# Side-chain changes in a minibinder against a Leptospira integrase/recombinase

The target is an integrase/recombinase from Leptospira, possibly just one domain of it.

Target sequence: MNLRKTNPENEEYKNILTDLEIRSLINASRDKPDHFVRIRFLIMFGLKPEELISIRCGDVDLENQLLMVRGDRGRKDRHLKISPFLLGDFYGTVRHKNPEEYLFPGRNGKLHPKTIQKFFEKLEHKTGIQVSCSKIRETIAVRLSSRGFSIQFIADFLGLKTRRAVYQLIGKKSKSKAVKKFSLDEILDIET

Starting binder: MTKFDVKRIMDMIFVLMKKKLPEEKKKKLQKLFDEYDKLIDENPDDAEKLLEEFRKKAEEIGQ

Here is the predicted structure of the unmutated complex.
Amino acid sequence: MNLRKTNPENEEYKNILTDLEIRSLINASRDKPDHFVRIRFLIMFGLKPEELISIRCGDVDLENQLLMVRGDRGRKDRHLKISPFLLGDFYGTVRHKNPEEYLFPGRNGKLHPKTIQKFFEKLEHKTGIQVSCSKIRETIAVRLSSRGFSIQFIADFLGLKTRRAVYQLIGKKSKSKAVKKFSLDEILDIET
Amino acid sequence: MTKFDVKRIMDMIFVLMKKKLPEEKKKKLQKLFDEYDKLIDENPDDAEKLLEEFRKKAEEIGQ
Repeated sequence: MNLRKTNPENEEYKNILTDLEIRSLINASRDKPDHFVRIRFLIMFGLKPEELISIRCGDVDLENQLLMVRGDRGRKDRHLKISPFLLGDFYGTVRHKNPEEYLFPGRNGKLHPKTIQKFFEKLEHKTGIQVSCSKIRETIAVRLSSRGFSIQFIADFLGLKTRRAVYQLIGKKSKSKAVKKFSLDEILDIET
Repeated sequence: MTKFDVKRIMDMIFVLMKKKLPEEKKKKLQKLFDEYDKLIDENPDDAEKLLEEFRKKAEEIGQ
């Protein structure tokens, strides 16, 4: 059975990951603590591979519950709200590290982007679910739009330069205004 | 529940409570956290029991 069928409510939206698929991807990562945290970060923040591997421990502000994602190629830095459910993961990761250290380190410093590609390939093998940073970001954009968040909010959240880039992710124009600064766990019912 | 799951939950409780406490109580909470973090490493089979003890003592600090 194809669980990704378009329904009338989302006729103009791209097919996105379902809640069940998201839970399956997360559960498939539980055998390795660093993979479990990694997939939850990718899903909760919609990070590009280059963004995830570039996060330093000093980019985490637990007092204000903010993650700073550094801009690239003239893009502005953005701050994303950290879900209360991720605070433990952030604290546990950073508490013994210097601010300059990577949050998700490789053996010799920064992870290689191919490591993230291989991570998704392994998840697809385990679950049968096609996943990528692009698919996750499409999912986030569609869900934010469906909850009434503006195109500008979605662009800012995902670090997109143009409104056109948002429309390409979701396939139609948002008609509503949205509350600023929130975490995706408030929209995605994923606690496992 | 694994030791890792227990530590993640304890880390979450610590951060959320620390944010709400005056400075003197933050120091008490830090000492309590460090104690139980070590106890859980040393006694992984008791991790769930130790988490419950930590939670109760942390709540007492917040009173």

Structures and outcomes here are all computed: each verdict comes from a prediction model, not from an experiment.

## R8F

Replacing the binder's R8, in helix 1, with phenylalanine is predicted to be damaging. The model cannot place either the starting binder or this mutant reliably on the target, so there are no contacts to explain why trading a positive charge for an aromatic ring hurts. The starting design remains the current lead.

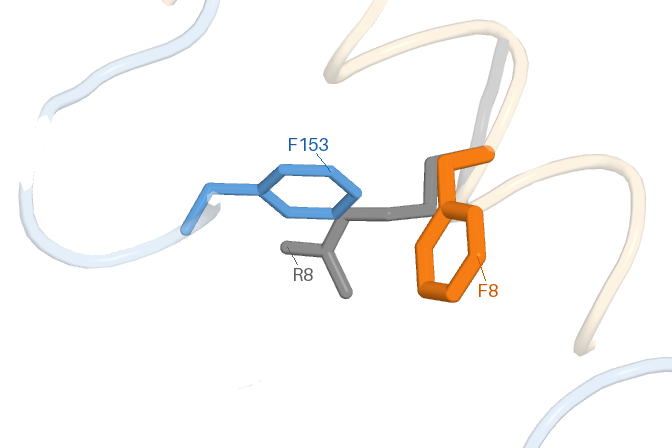
R8F near target F153, with the old binder overlaid on the new pose, the old side chain in gray, the new one in orange and the target's residues in blue. Each close-up shows one of several predicted models, with close polar atoms joined by dashes; only those that persist from model to model count as bonds in the text.

## M12R

With M12R, also in helix 1, the design is far more likely to bind, by the model. The methionine version has no dependable placement, whereas the mutant settles into a site where R12 just grazes target P84, F85 and G88.

Such light contact does not account for so large a gain. One possibility is that a charge in place of a greasy side chain helps define which way the helix faces. M12R is carried forward into the current lead.

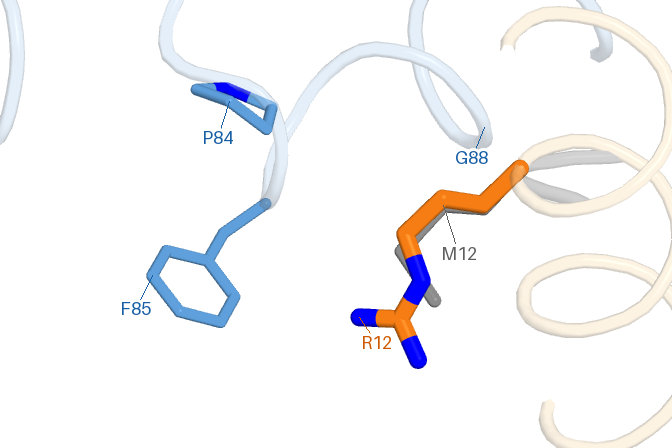
M12R with target P84, F85 and G88.

## F4I

F4I, near the start of helix 1, is predicted to be very damaging and is dropped. In the current lead, F4 rests against target P33; with isoleucine, the binder's position becomes uncertain. Aromatic rings often stack well on proline, and a smaller, branched side chain probably cannot supply the same flat surface.

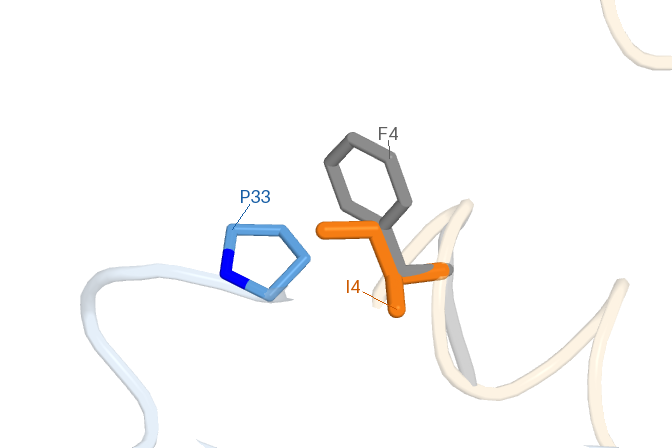
F4I overlaid on the earlier design's pose, beside target P33.

## D5S

Changing the neighboring D5 to serine makes binding much less likely, by the model. The aspartate forms a salt bridge with target R30, and the mutant has no well-defined docking. Serine is polar but short and neutral, which suggests that the negative charge matters here. D5 stays.

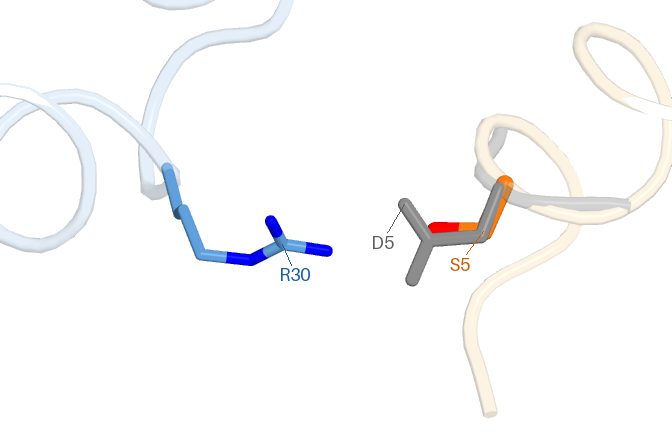
D5S and target R30, shown on the earlier design's pose.

## L16F

Farther along helix 1, L16F is predicted to do severe damage. Leucine sits against target L87, but with phenylalanine the model no longer settles on a complex. Both side chains are hydrophobic, so the likely problem is the ring's size or shape. The current lead keeps L16.

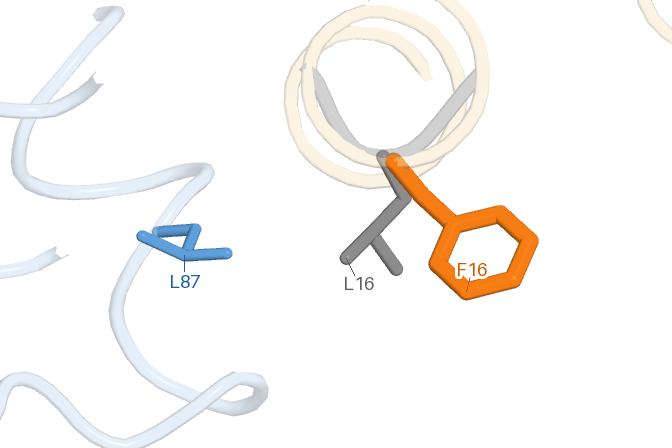
L16F superimposed on the earlier design's pose, next to target L87.

## D37L

The helix 2 mutant D37L is far less likely to bind, by the model, and is set aside. D37 pairs with the positive charge of target R95, and the leucine version cannot be positioned with confidence. Leucine offers an arginine neither an opposite charge nor a side-chain hydrogen bond, so losing the salt bridge is a plausible cause.

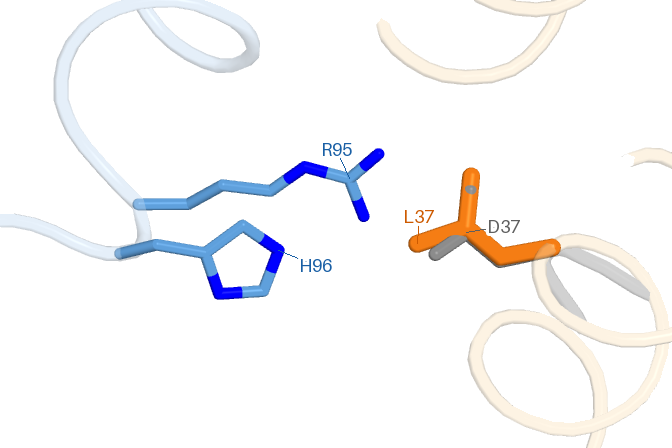
D37L on the earlier design's pose, with target R95 and H96.

## F14H

Histidine in place of F14, in helix 1, is predicted to be strongly damaging. The phenylalanine lies against target Y91, while the mutant lacks a reliable binding mode. Histidine is still a ring, but a smaller and more polar one, and it presumably makes a poorer packing partner for tyrosine. F14 is retained.

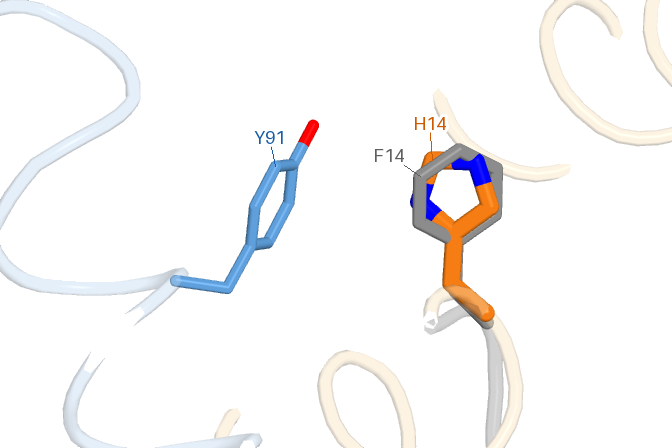
F14H beside target Y91, overlaid on the earlier design's pose.

## F4T

F4T leaves the design much less likely to bind, by the model, and is not kept. The ring that covers target P33 gives way to a small polar side chain, and the docking again becomes uncertain. Since hydrophobic isoleucine also fares badly, this position seems to need phenylalanine's size or flat face.

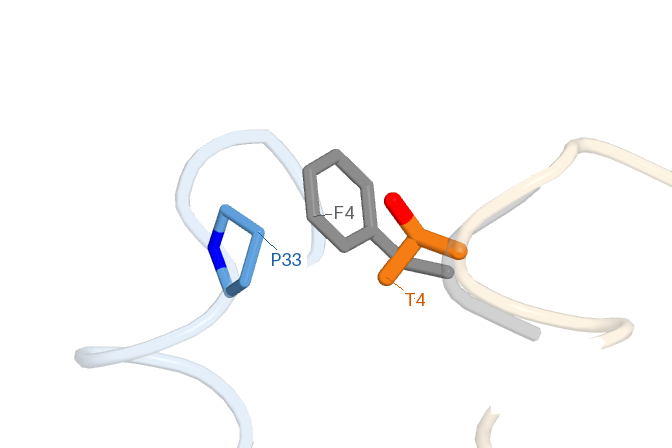
F4T with target P33.

## R12K

The conservative change R12K is predicted to be damaging, so arginine stays. Lysine keeps the charge and brushes the same target residues, P84, F85 and G88. Elsewhere, binder R8 now comes close to target R30, putting positive charges side by side. That repulsion may contribute, but the contacts at position 12 itself do not explain the preference.

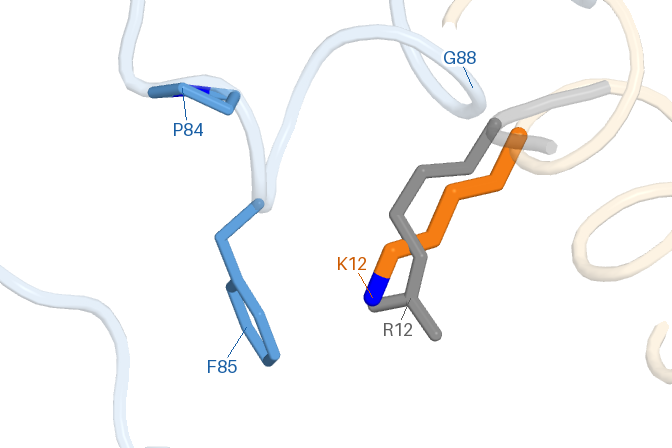
R12K with target P84, F85 and G88.

## D11Y

D11Y, in the middle of helix 1, is predicted to be highly advantageous. The aspartate contacts target G88 and Y91 and makes a salt bridge with target R95. Tyrosine keeps the G88 and Y91 contacts, extends across target G92 and R95, and replaces the salt bridge with a hydrogen bond to that arginine.

Glycines leave shallow, open patches on a helix, and a broad ring probably covers this one better than aspartate does. Binder K19 also gains a contact with target E63, and binder K7 is no longer near the like charge of target R95; both may help. The current lead now carries M12R and D11Y.

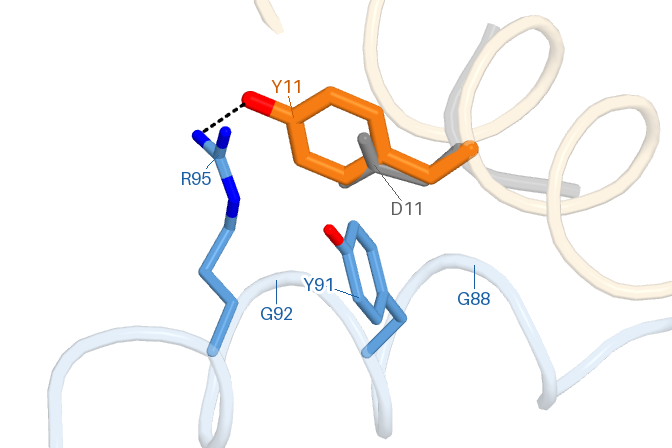
D11Y with target G88, Y91, G92 and R95.

## D34E

Lengthening D34 to glutamate in helix 2 is predicted to be tolerated, with essentially no effect. The aspartate has no consistent partner on the target, while glutamate reaches target R95 to form a salt bridge. Binder D5 also picks up a contact with target I190.

These additions bring no clear benefit, perhaps because that arginine already has binder partners and an exposed ion pair must compete with water. The change is not carried forward.

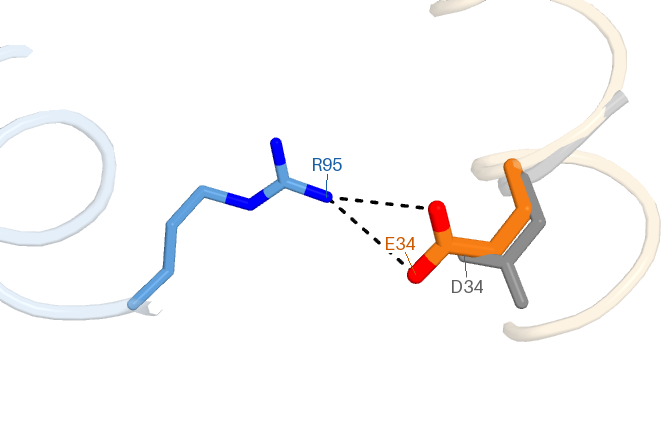
D34E with target R95.

## Q30H

By the model, the helix 2 mutant Q30H is about as likely to bind as the current lead. Neither glutamine nor histidine makes a persistent contact with the target in this background, which fits the neutral result. The binder keeps Q30.

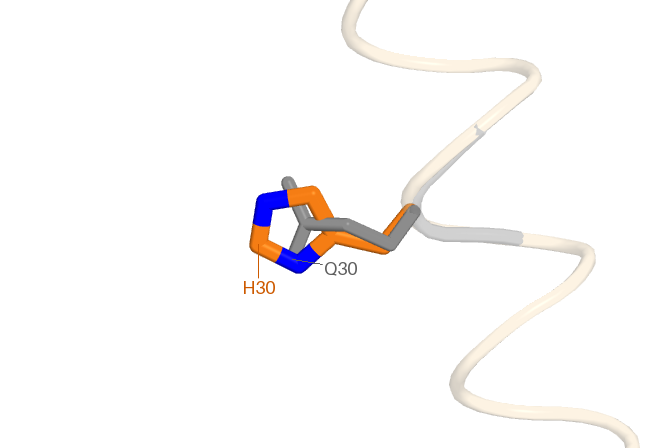
Q30H, with no target residue near enough to be drawn.

## R12W

Putting tryptophan at position 12 is predicted to be severely damaging, and the change is discarded. In the current lead R12 leans on target F85, whereas the mutant finds no convincing placement. The bulky ring may fit poorly. Methionine and tryptophan both fall far short of arginine, and lysine less so, which suggests that positive charge matters along with arginine's particular shape.

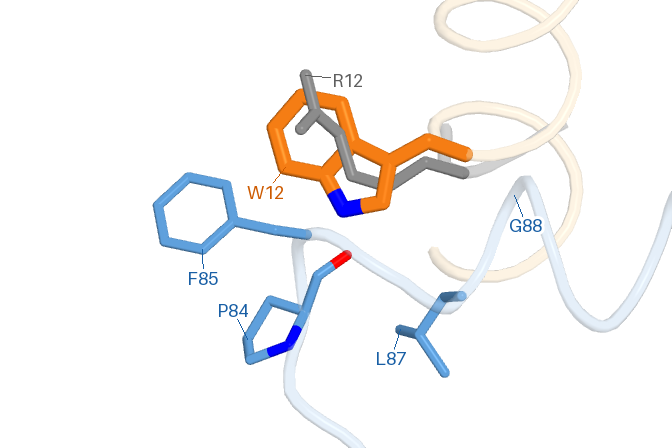
R12W with target P84, F85, L87 and G88.

## F33I

F33I, in helix 2, makes the design more likely to bind, by the model. Phenylalanine presses against target Y91 and R95, while isoleucine only skims Y91. Elsewhere, binder V15 gains a contact with target L62 and binder Q30 now hydrogen-bonds to target Y91, although binder K19 loses its contact with target E63.

A reasonable reading is that less bulk at position 33 lets the surrounding side chains seat better. F33I joins M12R and D11Y in the current lead.

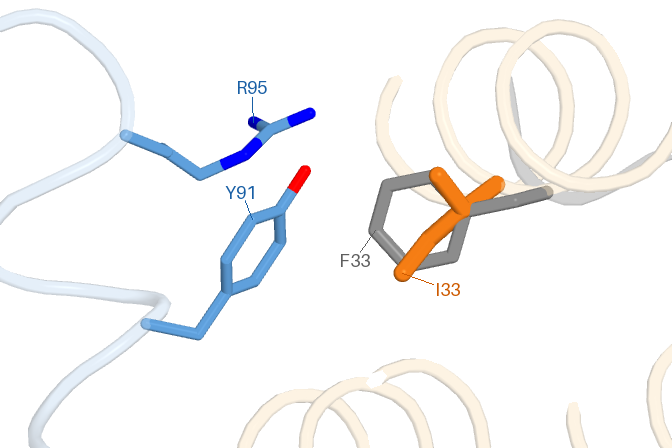
F33I with target Y91 and R95.

## V15L

Enlarging V15, in helix 1, to leucine is predicted to be damaging. Both side chains nestle against target L62, L87 and Y91, so the contacts alone do not explain the difference. Valine may already fill the available space, and it is kept.

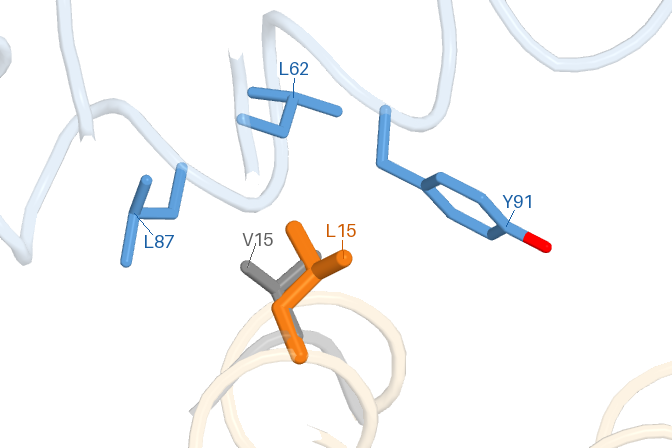
V15L with target L62, L87 and Y91.

## V15F

With V15F, binding becomes far less likely, by the model. The ring meets target L62, L87 and Y91 just as valine does, but packing is lost between binder Y11 and target R95, binder F14 and target Y91, and binder L16 and target L87. The larger side chain probably props the helix away from the surface, consistent with the milder penalty for leucine. V15 stays.

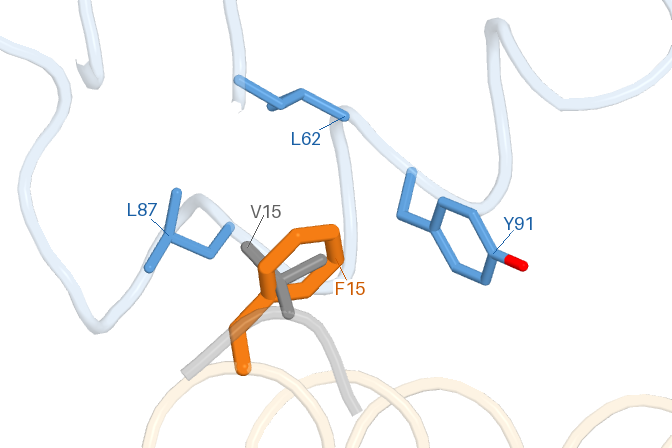
V15F with target L62, L87 and Y91.

## The resulting design and what the target wants

The best design combines D11Y, M12R and F33I. Its interface is confidently predicted, and by the model it is far more likely to bind than the starting binder.

Final sequence: MTKFDVKRIMYRIFVLMKKKLPEEKKKKLQKLIDEYDKLIDENPDDAEKLLEEFRKKAEEIGQ

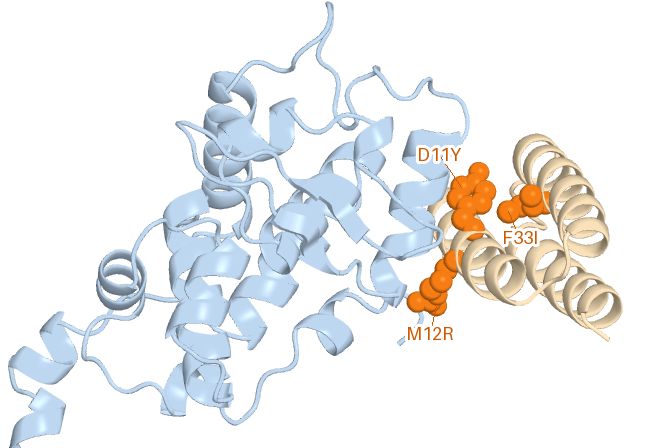
The whole final complex, with the target in pale blue, the binder in pale orange and the side chains that differ from the start as orange spheres.

Binder helix 1 carries most of the modelled interface. The predictions favor aromatic rings at F4, against target P33; at Y11, across target G88, Y91, G92 and R95; and at F14, against target Y91. They favor aliphatic side chains at V15, among target L62, L87 and Y91, and at L16, beside target L87. In helix 2, isoleucine is preferred to phenylalanine at position 33, with binder Q30 hydrogen-bonding to target Y91.

Around this packing, the predictions favor complementary charges: binder D5 with target R30, and binder D37 with target R95. Arginine is the best residue tried at position 12, where in the final complex it lies on target F85 and forms salt bridges with target D189 and E191.

Binder R8 pairs with target D89, hydrogen-bonds to the backbone of target P33 and contacts target F36 and I190, despite the nearby positive charge of target R40. Binder I9 touches target I190 and E191, binder K19 hydrogen-bonds to target Q65, and binder R55 pairs with target E191, though no mutant tests these last three positions.

By these predictions, the things to avoid are removing the charges at binder positions 5, 8, 12 and 37, swapping F4 or F14 for something smaller or more polar, and adding bulk at positions 15 and 16.